Student: The target is an archaeal DUF6879 domain-containing protein, or possibly one domain of it: MLRYFKNFKKYAFRLELLQEYKVDGEKKDFEDFLKTGKIKKEYNDEEYLIIKNAKDRNASMSRVHVFELPLTDYLKFEFKMYKFNELAGEKIFLLDKLDFEKINSNINFDFWLFDDKIVLKMNYDKEGRFLGFEEIRTDLRKFIELKDKLLSISKALKSIS

The starting design is a 63-residue minibinder: RRFYRLAQQILASGANAEEELAELFEMMAKVPGFEKEKSEKDEDGLTIEEKLLKKLEEERRRR

In silico complex, binder last:
């Protein structure tokens, strides 16, 4: 897993489709957010470090998160946390699920795409807990075209204030 | 915060998990802000690294 994030040369793209992810390290901060409506100011985490190292080598990282309305509490929390990703250099984009459905893509799962050469299909259970990934190295045109389409129609998080 | 999201994904991803987690923590140890969080213990008296290693050992026993 770690090798893909260290080794890409030009850019990495992430599609996120879930309205909630179960991440053990987020549990306390998410519970605090539910109580106060606020997030803590934190030092760098491992994602911040990965994004910063990519930027330092002149590679880029981008993410599209497809959301449903009304936003879940988890996405309200997550979209506030995305500001740290942006500070590290990641480009964050949001897309309404209704607009995603208009694309009528056969790709309906989370994935990472590295250098347009490697896809990781990211598998989750019904509650949004990560189960593992499958590497895909062939027939990538559909993933590349979907990435380009998503980036063309999604709204940058920093433009939404 | 997606703190440890990548570490949790490494843990779930198979045979190289222990080596990759060790490498991730070595990278994080070079970041001043992370050194403080690395040494902090939770309510169980465990650091973040200790909790992840404990989960890895539990996964090995289930096999």
């Amino acid at each position: 897993m770690l090798r893909y994030f260290k080794n890409f040369k030009k850019y990495a793209f992430r599609l996120e489709l879930l309205q909630e992810y179960k991440v053990d390290g987020e549990k306390k901060d998410f519970e605090d957010f539910l109580k106060t409506g606020k997030i803590k100011k934190e030092y760098n985490d491992e994602e911040y470090l990965i994004i910063k190292n990519a930027k330092d080598r002149n590679a880029s990282m981008s993410r599209v998160h497809v959301f449903e309305l009304p936003l879940t509490d988890y996405l309200k929390f997550e979209f506030k946390m995305y500001k740290f990703n942006e500070l590290a250099g990641e480009k964050i984009f949001l897309l309404d699920k209704l607009d995603f459905e208009k694309i009528n893509s056969n790709i309906n799962f989370d994935f990472w795409l590295f250098d347009d050469k490697i896809v990781l299909k990211m598998n989750y259970d019904k509650e949004g807990r990560f189960l593992g990934f499958e590497e895909i190295r062939t027939d990538l045109r559909k993933f590349i075209e979907l990435k380009d389409k998503l980036l063309s129609i999604s709204k940058a998080l920093k433009s939404i204030s | 915060r997606r703190f440890y999201r990548l570490a949790q994904q490494i843990l779930a991803s198979g045979a190289n998990a222990e080596e990759e987690l060790a490498e991730l923590f070595e990278m994080m140890a070079k970041v001043p802000g992370f050194e403080k969080e690395k040494s902090e213990k939770d309510e169980d008296g465990l650091t973040i690294e200790e909790k992840l290693l404990k989960k890895l050992e539990e996964e090995r026993r289930r096999r």

Where does it sit?

Tutor: Mainly its first two helices meet the target. Binder Leu6, Leu24 and Met27 lie against a patch that includes target Leu2, Phe5, Leu49 and Ile50, while binder Arg5 pairs with target Glu16. Every structure and binding outcome here comes from computation, not experiment.

Student: What does swapping glutamate 23 to serine do in the binder's second helix?

Tutor: Expected binding hardly changes, so the starting design stays. Glutamate touches target Leu2 and forms a salt bridge with target Lys6. Serine hydrogen-bonds to that lysine instead, which may be an adequate substitute.

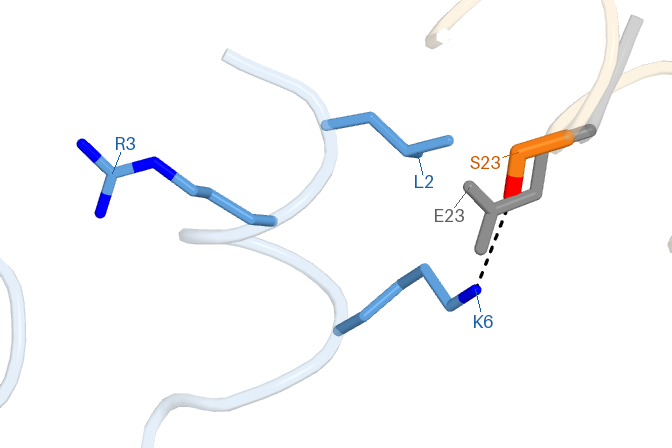
Glutamate 23 to serine near target Leu2, Arg3 and Lys6, with the old side chain gray, the new one orange and target residues blue. Throughout, dashed lines are the polar contacts of just the one model drawn; a bond that most other predictions lack is treated as absent in the text.

Student: And glutamate 20 to tyrosine, in the same helix?

Tutor: That mutant is expected to be a weaker binder. Glutamate hydrogen-bonds to the backbone of target Met1, Leu2 and Arg3, whereas the tyrosine version has no reliable placement. A carboxylate suits the exposed backbone NH groups at the start of a helix, and a bulky ring probably cannot replace it.

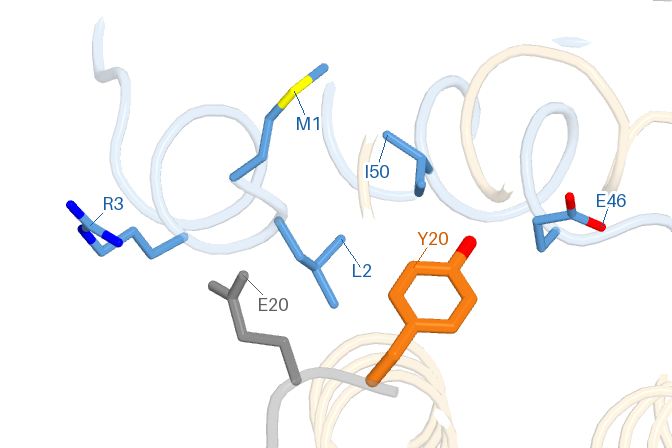
Glutamate 20 to tyrosine near target Met1, Leu2 and Arg3.

Student: What about lysine 36 to isoleucine, lysine 55 to alanine and leucine 56 to arginine together?

Tutor: A stronger binder is expected, and it becomes the best design so far. The binder repositions, and two positions that had no consistent contact now engage. Ile36, in its strand, pairs backbones with target Lys41 and rests against target Tyr43 and Phe84. Arg56, in its third helix, meets target Leu69 and Leu98 and forms a salt bridge with target Asp96. Position 55 gives up its bridge to target Asp24 and only grazes target Lys155. The new contacts suit each side chain, but no single swap can take the credit.

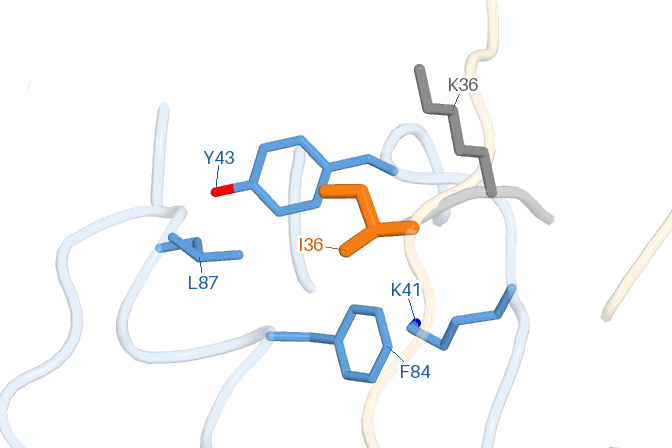
Lysine 36 to isoleucine near target Lys41, Tyr43 and Phe84, with the old binder overlaid on the new pose.

Student: How does lysine 38 to tyrosine fare in that strand?

Tutor: It is expected to be a stronger binder than the triple mutant, so Tyr38 is carried forward too. Both residues pair backbones with target Ile39 and touch target Lys83 and Phe84. With the partners unchanged, I can only infer that the ring covers them better and removes a positive charge beside a lysine.

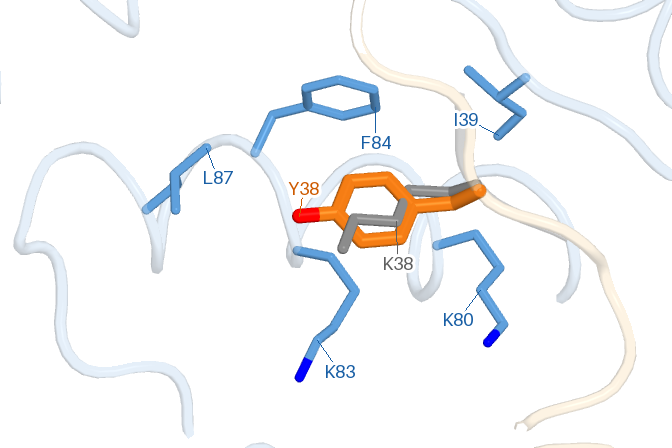
Lysine 38 to tyrosine near target Ile39, Lys83 and Phe84.

Student: What happens with leucine 52 to phenylalanine, in the third helix?

Tutor: We expect a weaker binder. Leucine nestles among target Phe67, Leu69, Leu71 and Leu94. Phenylalanine reaches target Ile160 but loses Leu71. Both side chains are hydrophobic, so the patch may prefer leucine's size and shape.

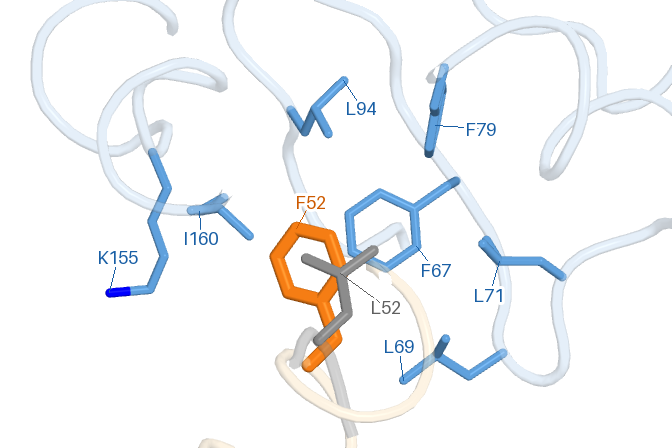
Leucine 52 to phenylalanine among target Phe67, Leu69, Leu71, Leu94 and Ile160.

Student: And aspartate 42 to threonine, in the loop after the strand?

Tutor: This mutant is expected to bind more weakly than the best design so far. Aspartate forms a salt bridge with target Lys80 and a hydrogen bond with target Ser161. Threonine still touches the serine but makes neither bond, suggesting that the carboxylate matters.

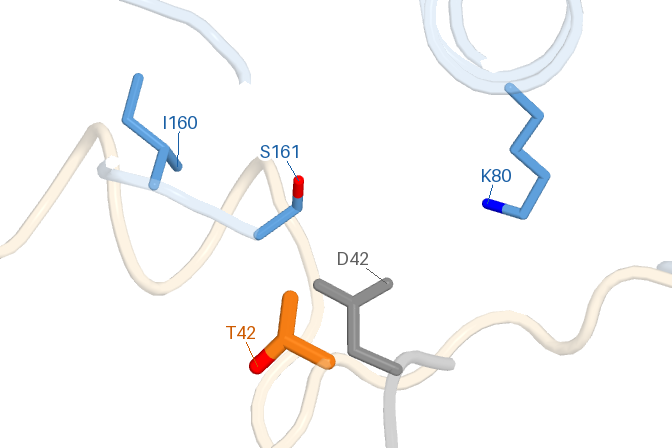
Aspartate 42 to threonine near target Lys80 and Ser161.

Student: What comes of glutamate 49 to tryptophan, in the third helix?

Tutor: The expectation is a much weaker binder. Glutamate touches target Leu71, hydrogen-bonds to its backbone and pairs with target Lys76. Tryptophan finds no lasting partner, the binder moves, and its Ile36 loses contacts with target Lys41 and Phe84. An acidic group may help seat this helix.

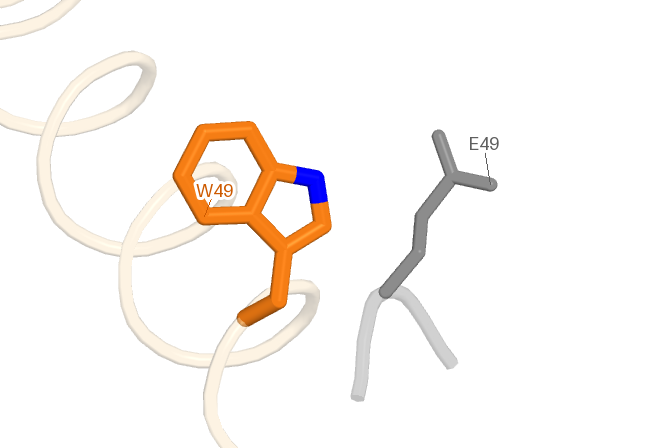
Glutamate 49 to tryptophan, with the old binder overlaid on the new pose.

Student: How about serine 39 to histidine, in the strand?

Tutor: It is expected to be neither a stronger nor a weaker binder, and serine stays. The hydrogen bond to target Lys80 survives, plausibly because it uses the binder's backbone. Histidine adds a contact with target Lys38, while binder Glu37 loses its salt bridge to that lysine.

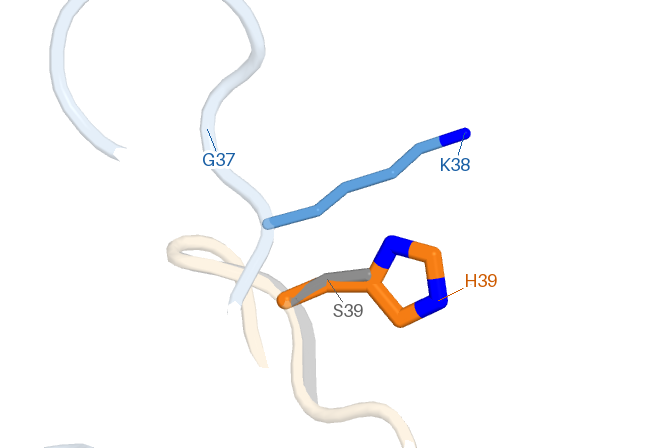
Serine 39 to histidine near target Gly37 and Lys38.

Student: What does arginine 2 to leucine do?

Tutor: Predicted binding stays about level, so the swap is not kept. In the best design so far, this loop arginine only brushes target Gly25 and Asn44, and leucine brushes just Gly25. There seems to be little to lose.

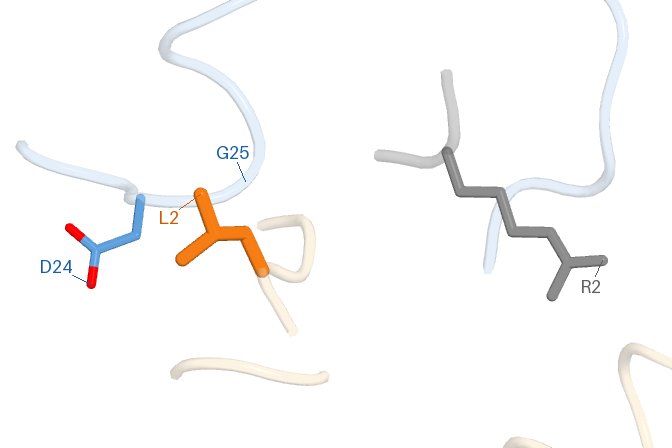
Arginine 2 to leucine near target Asp24 and Gly25, with the old binder overlaid on the new pose.

Student: And next door, phenylalanine 3 to serine?

Tutor: An equally strong binder is expected, more or less, and phenylalanine stays. The ring skims target Glu26 and Glu46, and serine skims target Gly25 and Glu46. A large hydrophobic group presumably contributes little when it is so lightly engaged.

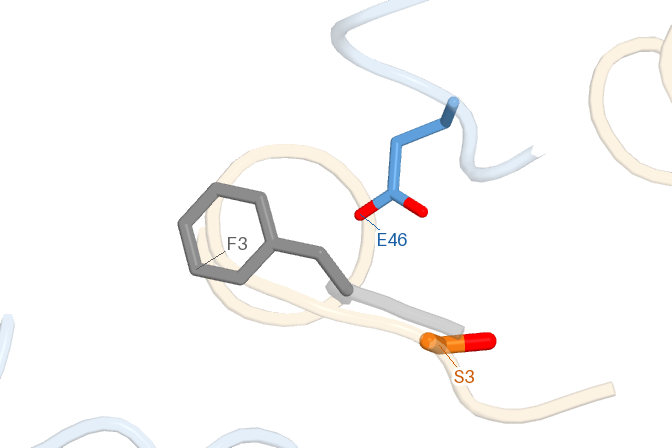
Phenylalanine 3 to serine near target Glu46, with the old binder overlaid on the new pose.

Student: What if we combine arginine 5 to glutamine, glutamate 35 to tyrosine and aspartate 42 to asparagine?

Tutor: That mutant is expected to be a far weaker binder. In the first helix, Gln5 keeps contact with target Val23 and no longer crowds target Arg14 and Arg63 with like charge, but it forfeits salt bridges to target Glu16 and Glu78. Tyr35, in the strand, extends its contact from target Lys40 to Lys41 and Glu42. Asn42 loses the bonds to target Lys80 and Ser161, just as threonine does. The lost charge pairs are likely culprits, though the three effects cannot be separated.

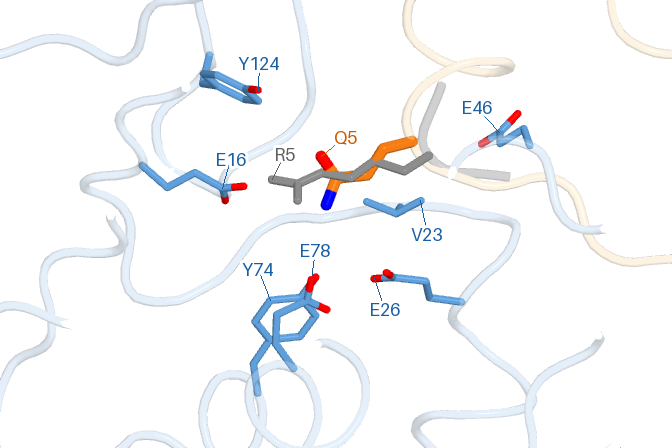
Arginine 5 to glutamine near target Glu16, Val23 and Glu78.

Student: What about lysine 51 to methionine, in the third helix?

Tutor: Here a much weaker binder is expected. Both side chains lie against target Ile160, but only lysine hydrogen-bonds to its backbone. Binder Asp42 also loses its bond to target Ser161. Lysine's amino group may secure the end of the target chain, which methionine cannot do despite its similar length.

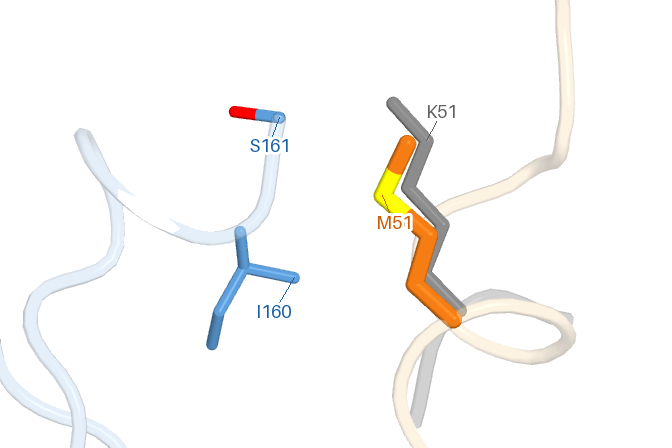
Lysine 51 to methionine near target Ile160 and Ser161.

Student: And leucine 52 to aspartate?

Tutor: Expected binding is far weaker. Leucine's contacts with target Phe67, Leu69, Leu71 and Leu94 give way to a complex that cannot be modelled with confidence. Burying a charge among those hydrophobic residues would probably cost too much.

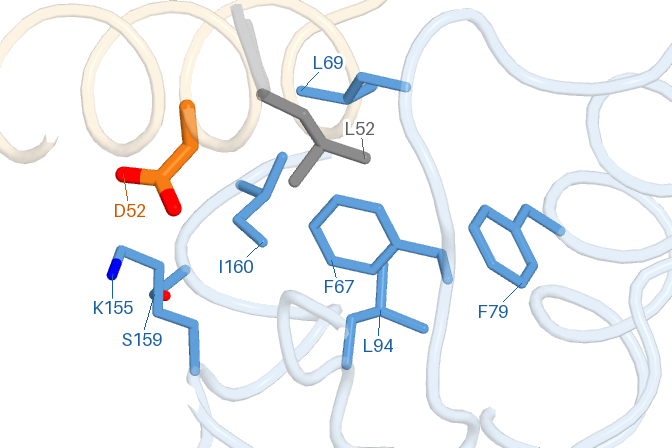
Leucine 52 to aspartate near target Phe67, Leu69 and Leu94, with the mutant overlaid on the earlier pose.

Student: How do glutamate 37 to tyrosine, lysine 51 to methionine and leucine 52 to aspartate behave together?

Tutor: They are expected to give a much weaker binder, with no trustworthy placement. Tyrosine removes the charge that pairs the binder's strand with target Lys38. However, each of the other two swaps is very damaging alone, so we learn little about Tyr37.

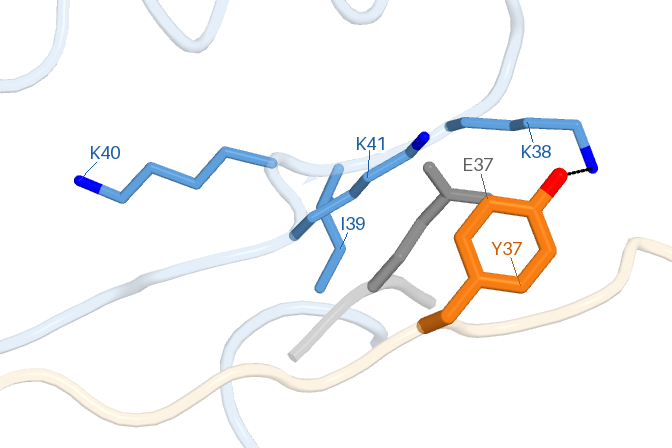
Glutamate 37 to tyrosine near target Lys38 and Lys40.

Student: What about just glutamate 37 to lysine?

Tutor: A weaker binder is expected. Glutamate lies against target Lys38 and Lys40, while lysine holds no consistent contact. The His39 mutant loses the Lys38 salt bridge with little effect, so repulsion from the target's lysines is the likelier explanation.

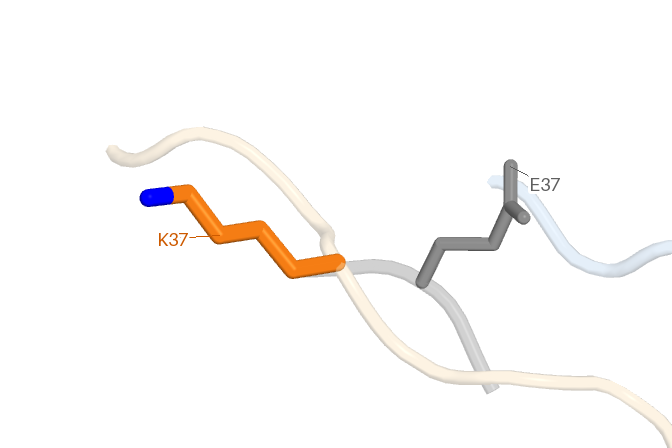
Glutamate 37 to lysine, with the old binder overlaid on the new pose.

Student: How does glutamate 49 to tyrosine turn out?

Tutor: It is expected to be a weaker binder, though the drop is smaller than with tryptophan. The contacts with target Leu71 and Lys76 vanish and the binder settles differently. Tyrosine's hydroxyl apparently cannot stand in for the acid.

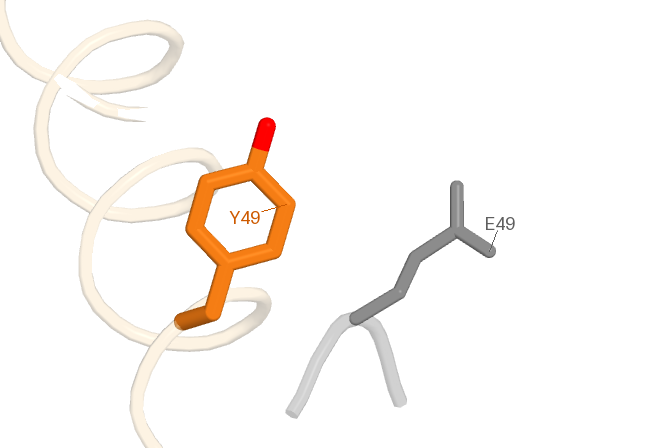
Glutamate 49 to tyrosine, with the old binder overlaid on the new pose.

Student: And glutamate 49 to leucine?

Tutor: We expect a far weaker binder, and its position on the target is uncertain. Leucine can neither bond to the backbone of target Leu71 nor offset the charge of target Lys76. It is smaller than either ring, so bulk alone is unlikely to explain these losses.

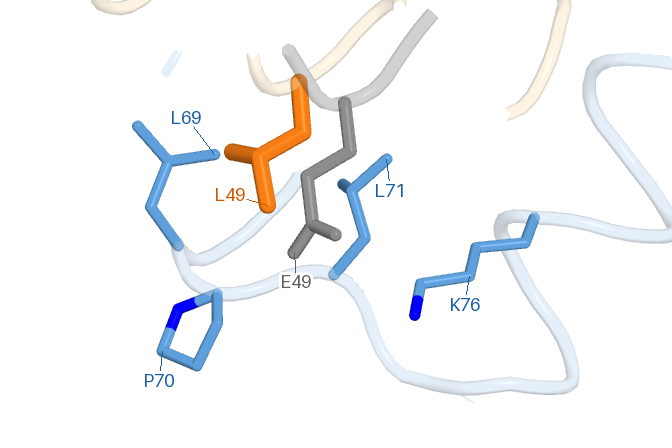
Glutamate 49 to leucine near target Leu71 and Lys76.

Student: What does phenylalanine 34 to serine do, in the loop before the strand?

Tutor: This mutant is expected to be a much stronger binder, and it becomes the best design so far. Serine keeps the backbone pairing with target Tyr43 but gives up the ring's contact with it. Elsewhere, binder Glu20 gains a salt bridge with target Arg3 and binder Met27 reaches target Ile50, while binder Glu37 loses its bridge to target Lys38. A smaller side chain may let the binder settle better, but the contacts do not clearly explain so large a gain.

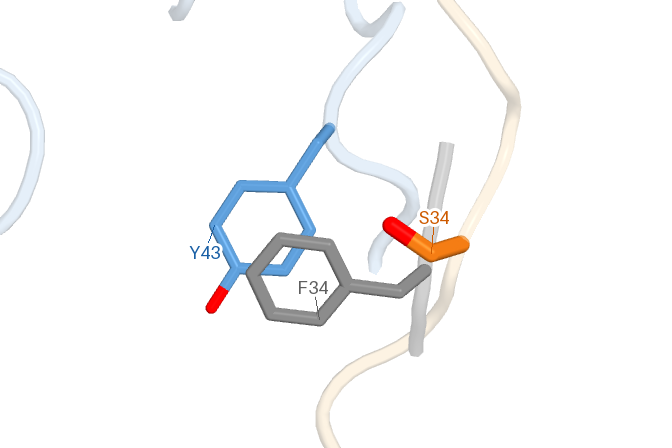
Phenylalanine 34 to serine beside target Tyr43.

Student: With Ser34 in place, what about glutamate 49 to aspartate?

Tutor: Expected binding is about the same, and glutamate stays. The shorter aspartate loses contact with target Pro70, the hydrogen bond to target Leu71 and the salt bridge with target Lys76, yet still touches the latter two. This suggests that a negative charge near Lys76 matters more than those exact bonds.

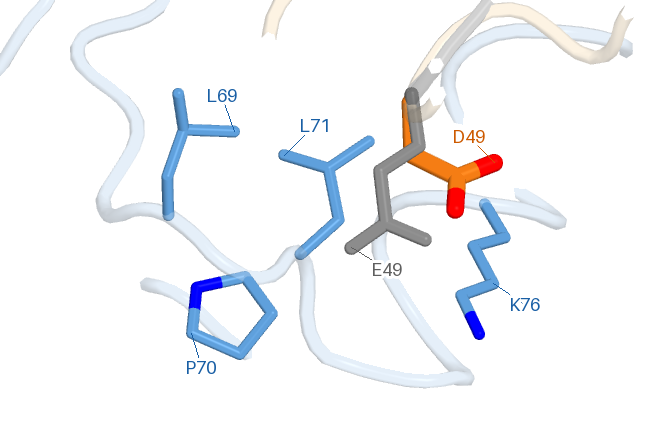
Glutamate 49 to aspartate near target Pro70, Leu71 and Lys76.

Student: Which design comes out best overall?

Tutor: The one carrying Ser34, Ile36, Tyr38, Ala55 and Arg56. It is expected to be a far stronger binder than the starting design, and its interface is modelled with confidence.

Its sequence is: RRFYRLAQQILASGANAEEELAELFEMMAKVPGSEIEYSEKDEDGLTIEEKLLKAREEERRRR

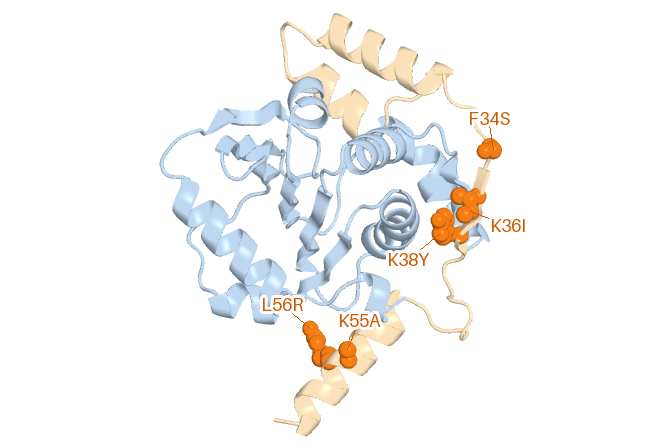
The final complex, with the target pale blue, the binder pale orange and side chains that differ from the start shown as orange spheres.

Student: So what does this target want from a binder?

Tutor: The predictions favor a broad grip. On the binder's third helix, they favor leucine at 52 for the hydrophobic patch around target Phe67, an acid at 49 near target Lys76, and lysine at 51 for the backbone of target Ile160. Binder Glu20 suits the target's first few residues, and binder Asp42 suits target Lys80 and Ser161.

Along the strand, they favor backbone pairing with the target, a small serine just before it at 34, and tyrosine at 38 against target Lys83 and Phe84. Binder Ile36, Arg56 and Arg5 make fitting contacts, but are only ever changed alongside other residues. Binder positions 2, 3, 23 and 39 tolerate the swaps tried.

The predictions argue against a ring or an acid at binder position 52, a positive charge at 37, and uncharged replacements at 20, 42, 49 or 51.